The surface this binder covers is mostly helical, with aromatic and aliphatic side chains interspersed among charged ones. It belongs to a nucleotidyl transferase of the AbiEii/AbiGii toxin family from Actinomycetaceae.

The target sequence: MENLEFQRKLTRLILSKIEKYGFVLCGSGALREHGVITRPTEDIDLFTVQKHADTFPLAYQKVVETCIEYGFKVATTHASGQYANLVISDGDNVLSIDMGVDWRGFPPATLNIGPVLAEEDAAGSKVAALYSRAESRDYLDVDSLRRSGRYTDDQLITLAKESDLGFDMGFFIQRLEACAYVDFDEVAQYGISEEEFPLSRNATPSGIQP

The starting minibinder, 65 residues long: MRKLSKEEREEREEYREEFRKILIDMHKGFIPMLVNRYKNSGDPEEKKKLLKGIESLVAQLEKLQ

The predicted pose of the binder on its target:
């Protein structure tokens, strides 16, 4: 896949420049690098921890400078003291980068691509995302986690509770029930058939929510 | 995107079917997990919530299948 190759090269480059600010690859990309998911991923999620939060602006600036130096177009869609979203383009490929500050329960792993969120933390965060936002990709990723054989369902719920202090079993069950009724037509267009880079793609899915 | 091609409609139908299978598998996994938590809980309010959730998931599984 050309888009995955581009994504991984960009991720490796960026991580090499901001690892000193405590950043690691998170999200679906982390699960991919751990071998849990094989589906295409759209975004690059890079997060540091609170103790490095005061250097977040330096890391953000380094990412922008590095991308420009390597000939990419960069557009910042949002930026604050502890969060940024960037869109990176080389003319043929377009990727979104999320940068932020988040919690960790386990030490990061050092993988071929660079520093990556511990698999357990990435798993818990994904299950929590299913609960909180319930996007079609979250179901695919939780399915992959379940099929990996590395975690029981009880372990996944436990990891989610550690990742999200607001996690509630009753609401999680409601989320599963809601999906049983929802027509996935609009949301499905983002799932299995192709990976879409999210530049201007804030479609309004009729979605998973009833 | 206002109108889908025949190929796009067919891909969405396959995707919808794959999602239905995923939901079935999740219900089949989470139902016994909730039963275990119900059996092991000493809190009457927690047991009540778990039982209600188990009943809801079983009903949904029947609709999905």
């Amino acid at each position: 896949m050309e888009n995955l190759e581009f994504q991984r090269k960009l991720t490796r480059l960026i991580l090499s420049k901001i690892e000193k600010y405590g950043f690691v690859l998170c999200g679906s990309g982390a699960l991919r690098e751990h071998g849990v998911i094989t589906r295409p991923t759209e975004d690059i999620d890079l997060f540091t921890v609170q103790k490095h939060a005061d250097t977040f602006p330096l890391a953000y600036q380094k990412v922008v400078e590095t991308c420009i130096e390597y000939g990419f177009k960069v557009a910042t869609t949002h930026a604050s003291g502890q969060y940024a979203n960037l869109v990176i383009s080389d003319g043929d490929n377009v990727l979104s980068i999320d940068m932020g500050v988040d919690w960790r329960g386990f030490p990061p792993a050092t993988l071929n691509i660079g520093p990556v969120l511990a698999e357990e933390d990435a798993a818990g965060s994904k299950v929590a995302a299913l609960y909180s936002r319930a996007e079609s990709r979250d179901y695919l990723d939780v399915d992959s986690l379940r099929r990996s054989g590395r975690y029981t369902d009880d372990q996944l719920i436990t990891l989610a509770k550690e990742s999200d202090l607001g996690f509630d079993m009753g609401f999680f069950i409601q989320r599963l029930e809601a999906c049983a009724y929802v027509d996935f037509d609009e949301v499905a267009q983002y799932g299995i058939s192709e990976e879409e880079f999210p530049l201007s793609r804030n479609a309004t899915p009729s979605g998973i929510q009833p | 995107m206002r109108k889908l091609s025949k190929e796009e409609r067919e891909e969405r139908e396959e995707y919808r079917e794959e999602f239905r299978k995923i939901l079935i598998d999740m219900h089949k996994g989470f139902i016994p997990m909730l039963v275990n938590r119900y059996k092991n809980s000493g809190d009457p309010e927690e047991k009540k919530k778990l039982l209600k959730g188990i009943e809801s998931l079983v009903a949904q599984l029947e609709k999905l299948q």

None of these binders has been made or assayed, so every structure and binding effect is a prediction.

Binder helix 1 lays F19, L23, M26 and F30 across target residues that include Y139, V142, F172 and F184, while helix 2 meets the stretch from I173 to Y181. Every residue numbered above 100 is the target's, and the others named here are the binder's. Each step starts from the baseline, the best design so far.

The first step, E11M with M26L in helix 1, comes out behind in the prediction. E11 has no stable partner, whereas M26 rests against Y139, V142 and D143. Branched leucine may fit there less well than flexible methionine, but the variant cannot be placed reliably, and neither swap is kept.

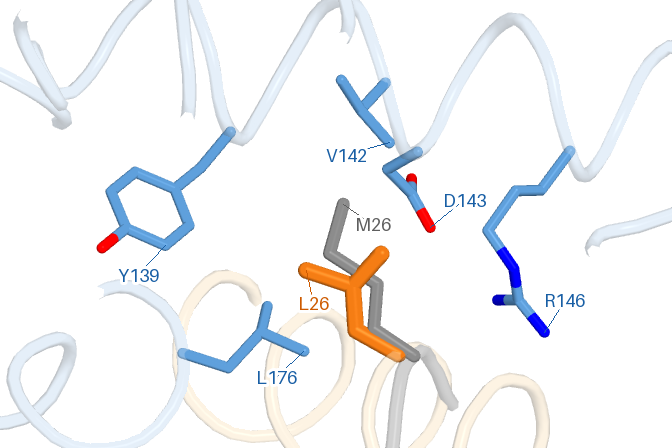
M26L, with the old side chain in gray, the new one in orange and target residues including Y139, V142 and D143 in blue. Here and below, any dashes link polar atoms that lie close in one sampled model; the discussion ignores those that don't recur across predictions.

M33N in helix 1, paired with L64M in helix 2, is predicted to bind worse and is dropped. M33 lies against D153 and D154, and L64 only grazes A180. Asparagine would offer less nonpolar surface, though without a dependable model of the complex that remains a guess.

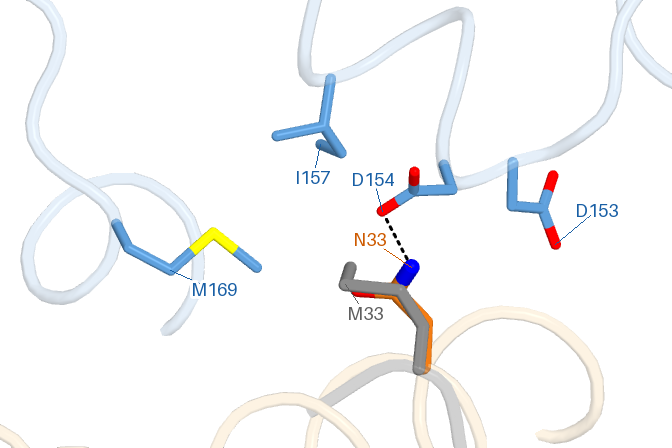
M33N beside target D153, D154, I157 and M169.

S56T, in helix 2, is predicted to be beneficial. Serine hydrogen-bonds to E177; threonine instead leans on I173, plausibly through its extra methyl group. The binder also shifts: F19 reaches C179, R37 bonds to the D154 backbone, and Q60 leaves A180. The gain may owe as much to that reseating as to the methyl. T56 joins the baseline.

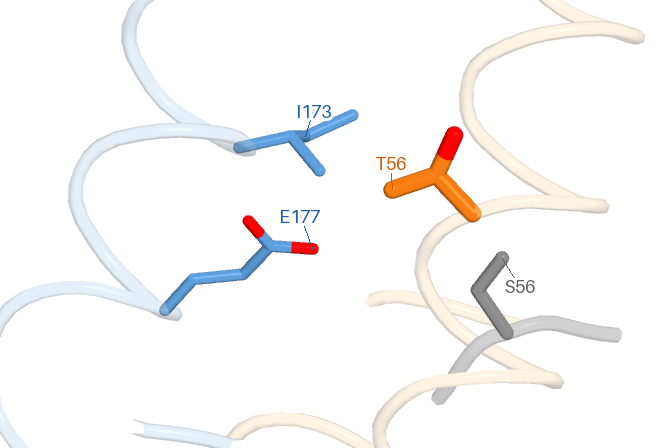
S56T with target I173 and E177.

Farther along helix 2, Q60G and K63H together come out ahead in the prediction. Glycine gives up glutamine's hydrogen bonds to E177 and the I173 backbone. Where K63 had no lasting contact, histidine lies against A180 and Y181 and bonds to the A180 backbone. The binder moves again, bringing R16 to F184 and D185, and I22 to L140. Either the new ring or the room left by glycine could be responsible, and both swaps are kept.

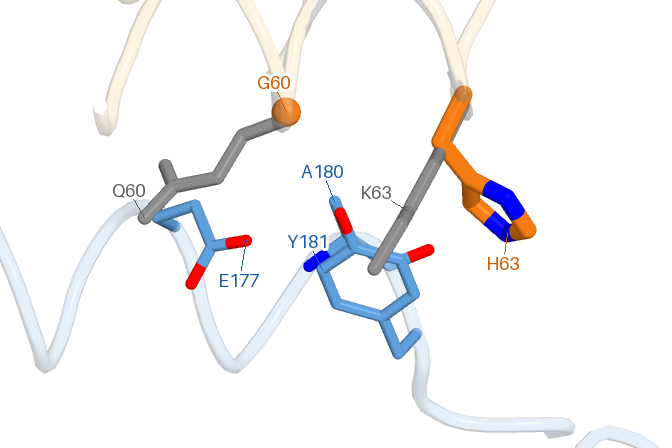
Q60G and K63H near target E177, A180 and Y181, with the old binder laid onto the new pose.

The helix 1 pair F30W and R37K is predicted to be deleterious. F30 sits among D153, I157 and F172; tryptophan adds a hydrogen bond to D153 and trades I157 for L176. Lysine preserves arginine's salt bridge to D154. The indole may be too bulky, but the contacts show no clear fault. The baseline stands.

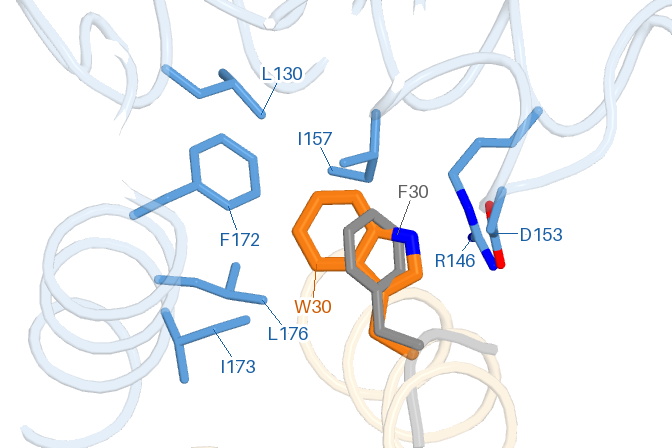
F30W among target D153, I157, F172 and L176.

With R16K in helix 1 and H63R in helix 2, the design falls behind in the prediction. Lysine retains the contact with F184 and the salt bridge to D185. Arginine still touches A180 and Y181 but lacks histidine's backbone hydrogen bond, which makes it the likelier culprit. Both are set aside.

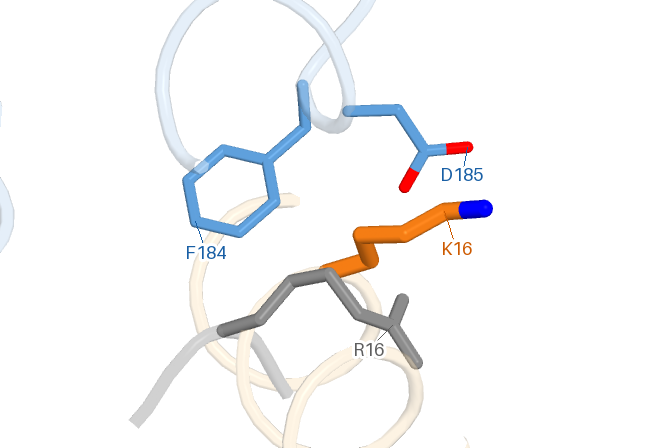
R16K next to target F184 and D185.

On its own, I22K in helix 1 is predicted to bind worse. Lysine meets L140 and D143 as isoleucine does, and even forms a salt bridge with D143, but it brings a positive charge close to R147. That repulsion, or the cost of shielding a charge from water, probably outweighs the new pairing. I22 stays.

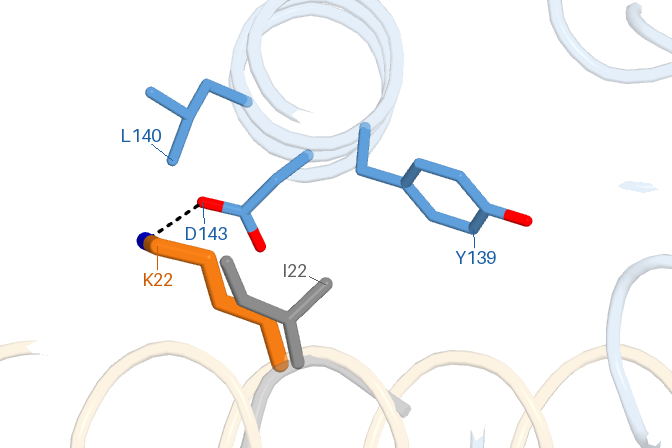
I22K against target Y139, L140 and D143.

R16K returns alongside R37W, and the pair is predicted to bind better. Position 16 keeps its partners. At 37, tryptophan exchanges the D154 salt bridge for a hydrogen bond, covers I157 and M169, and removes a positive charge near K161. An indole suits such a mixed patch, offering an NH to the carboxylate and a broad face to the nonpolar side chains. It seems the main contributor, although F30 loses I157 and L34 loses M169. Both swaps enter the baseline.

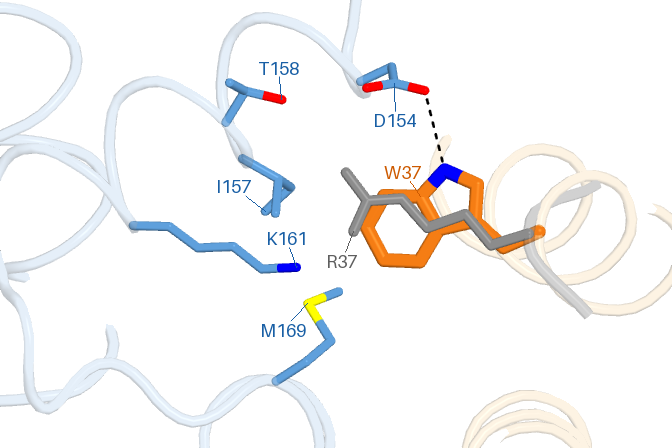
R37W with target D154, I157, K161 and M169.

Combining I22K with H63A puts the design far behind in the prediction, and it is discarded. No trustworthy binding arrangement emerges. Lysine at 22 was already unfavorable alone, and alanine cannot supply histidine's ring against A180 and Y181, so weakening both helices at once may explain the larger setback.

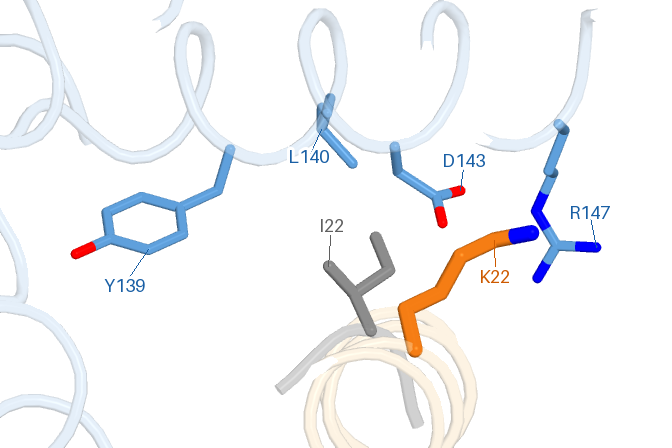
I22K near target L140, D143 and R147, with the variant laid onto the earlier design's pose.

F30R with L64G is predicted to be strongly deleterious, leaving the baseline unchanged. F30 nestles against D153, F172 and L176, and L64 against A180, but the variant's position is too uncertain to read contacts from. A charge in a largely hydrophobic site could be costly, as could a glycine that strips away packing and loosens the helix end.

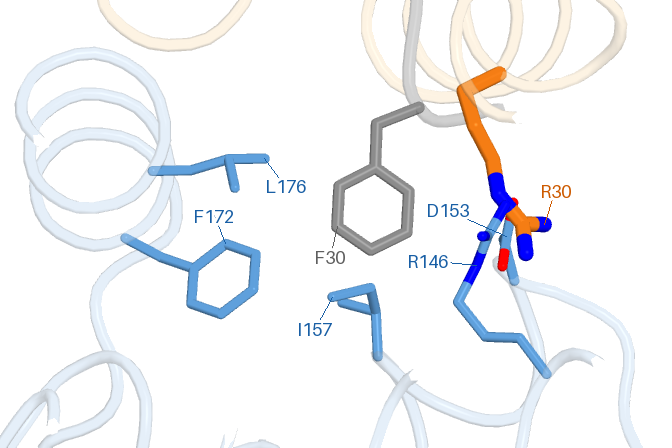
F30R near target D153, F172 and L176, with the variant superimposed on the earlier design's pose.

The single swap M26F comes out behind in the prediction. Phenylalanine keeps methionine's neighbors, Y139, V142, R146 and L176, and adds D143, but the adjacent binder residue D25 loses its salt bridge to R146. The rigid ring may disturb that arginine, and methionine remains.

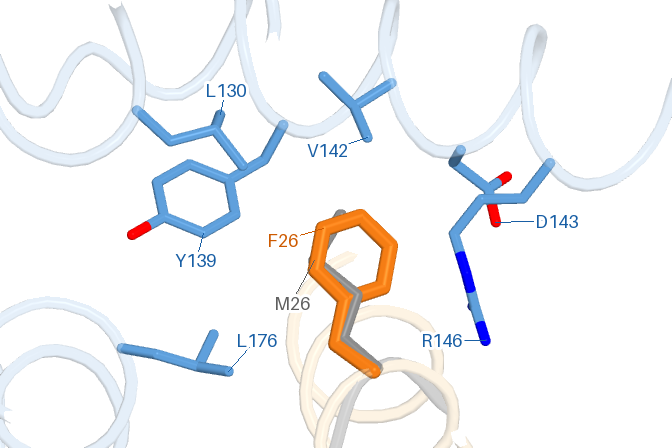
M26F among target Y139, V142, D143 and R146.

Early in helix 1, R12A and K16Y are together predicted to be beneficial. Tyrosine surrenders the D185 salt bridge but keeps F184, extends over V187, A188 and P198, and hydrogen-bonds to the backbone of G191 in a target loop. Alanine retains A188 and also touches G191. Meanwhile L4 settles along Q189 to G191, and E13 no longer sits near the like-charged D185. A small residue one turn from an aromatic one seems to let this end fit more closely, and both carry forward.

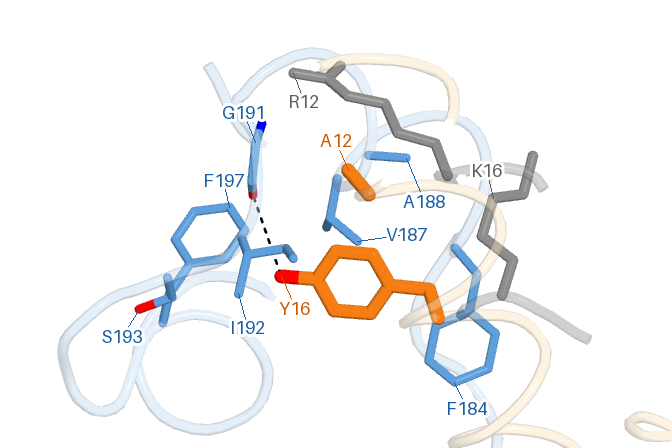
K16Y and R12A with target F184, V187, A188 and G191.

Y16K with M26F is predicted to bind worse and is not retained. Lysine recovers the D185 salt bridge but loses tyrosine's wider packing and its bond to G191, and L4, A12 and Y15 lose contacts in and beside that loop. Phenylalanine adds D143 and L176, yet it was unfavorable alone, so either swap may contribute.

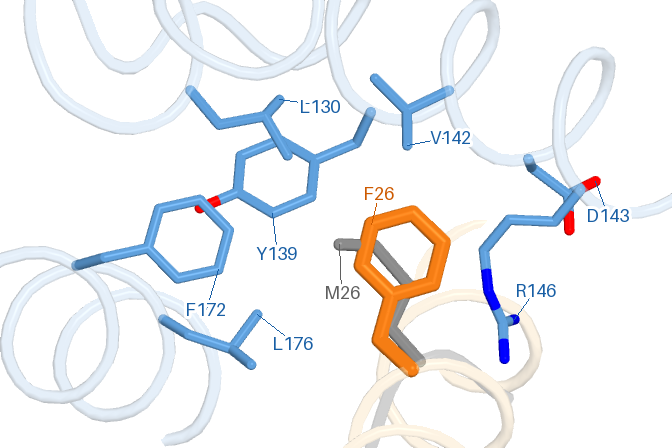
M26F with target Y139, V142, R146 and L176.

R2E, in the binder's N-terminal loop, and N36E, in helix 1, are predicted to be neutral as a pair. Neither position engages the target consistently before or after, which probably explains why the change in charge matters so little. The baseline keeps R2 and N36.

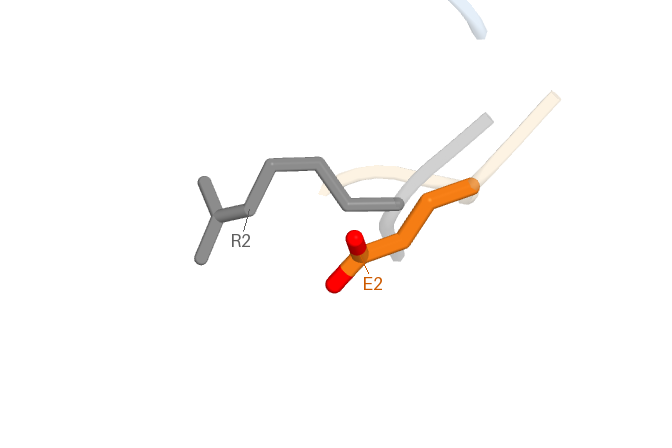
R2E, with no target residue near enough to draw.

When M26F is paired with A59R in helix 2, the prediction comes out about level. Phenylalanine again adds D143, while arginine merely brushes E177 and Y181, without the backbone hydrogen bond that A59 makes to Y181. D25 loses its salt bridge, and Y16 its hold on G191 and P198. The contacts do not explain why these losses are tolerated. Neither swap is adopted.

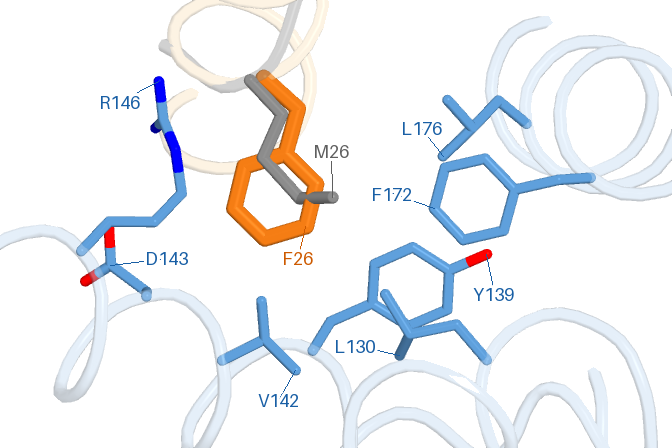
M26F surrounded by target Y139, V142, D143 and R146.

M33A with L64V is predicted to bind much worse, so the baseline holds. Alanine still meets D153 and D154 but falls short of I157, while valine keeps leucine's contact with A180. Far along helix 1, E11 and Y15 lose I192, and A12 loses G191. Trimming these side chains may alter how the whole binder sits, though their separate effects are unknown.

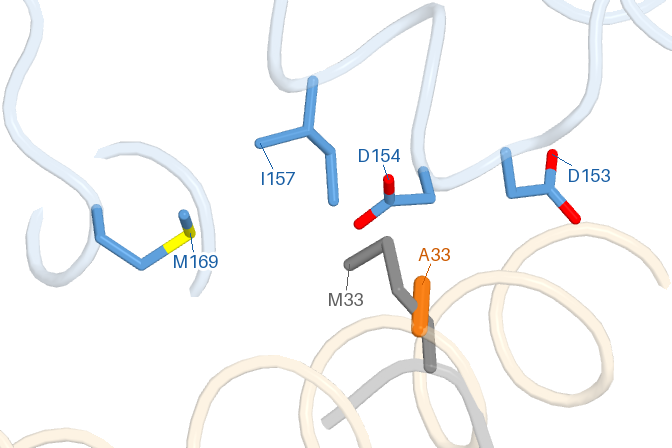
M33A beside target D153, D154, I157 and M169.

The best design overall is the one reached with R12A and K16Y. Relative to the start it carries R12A, R16Y, R37W, S56T, Q60G and K63H, and it comes out far ahead in the prediction, with a confidently modelled interface.

Its sequence: MRKLSKEEREEAEEYYEEFRKILIDMHKGFIPMLVNWYKNSGDPEEKKKLLKGIETLVAGLEHLQ

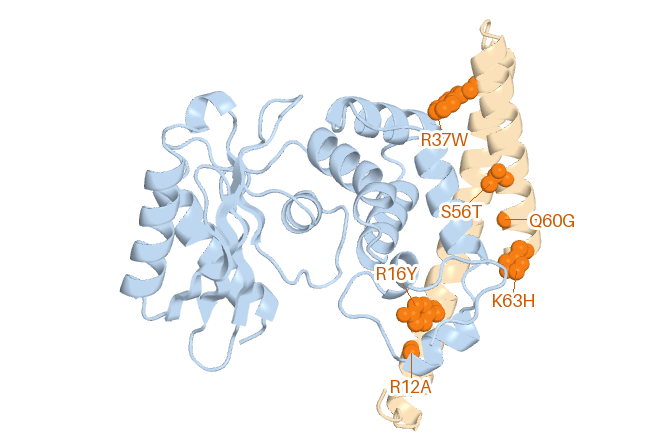
The whole final complex, with the target pale blue, the binder pale orange and side chains that differ from the start as orange spheres.

The predictions favor a long, largely nonpolar face on helix 1. F19 and L23, never varied, cover Y139 and F184. Beside them, the preferred choices are isoleucine at 22, flexible methionine at 26, phenylalanine at 30 against F172 and L176, and a side chain at 33 long enough to reach I157. Toward each end, the favored designs have an aromatic residue that both packs and hydrogen-bonds: Y16, with a small neighbor at 12, by the G191 loop, and W37 by D154, I157 and M169. On helix 2 they have threonine at 56 against I173, glycine at 60 with histidine at 63 by Y181, and leucine at 64 on A180. Many of these preferences rest on paired swaps.

The predictions argue against positive charge at 22 or 30, against shortening 33 and 64 together, and against replacing H63, and they show no gain from a ring at 26. On this surface, an available salt bridge is a weaker guide to predicted binding than close packing combined with a well-placed hydrogen bond.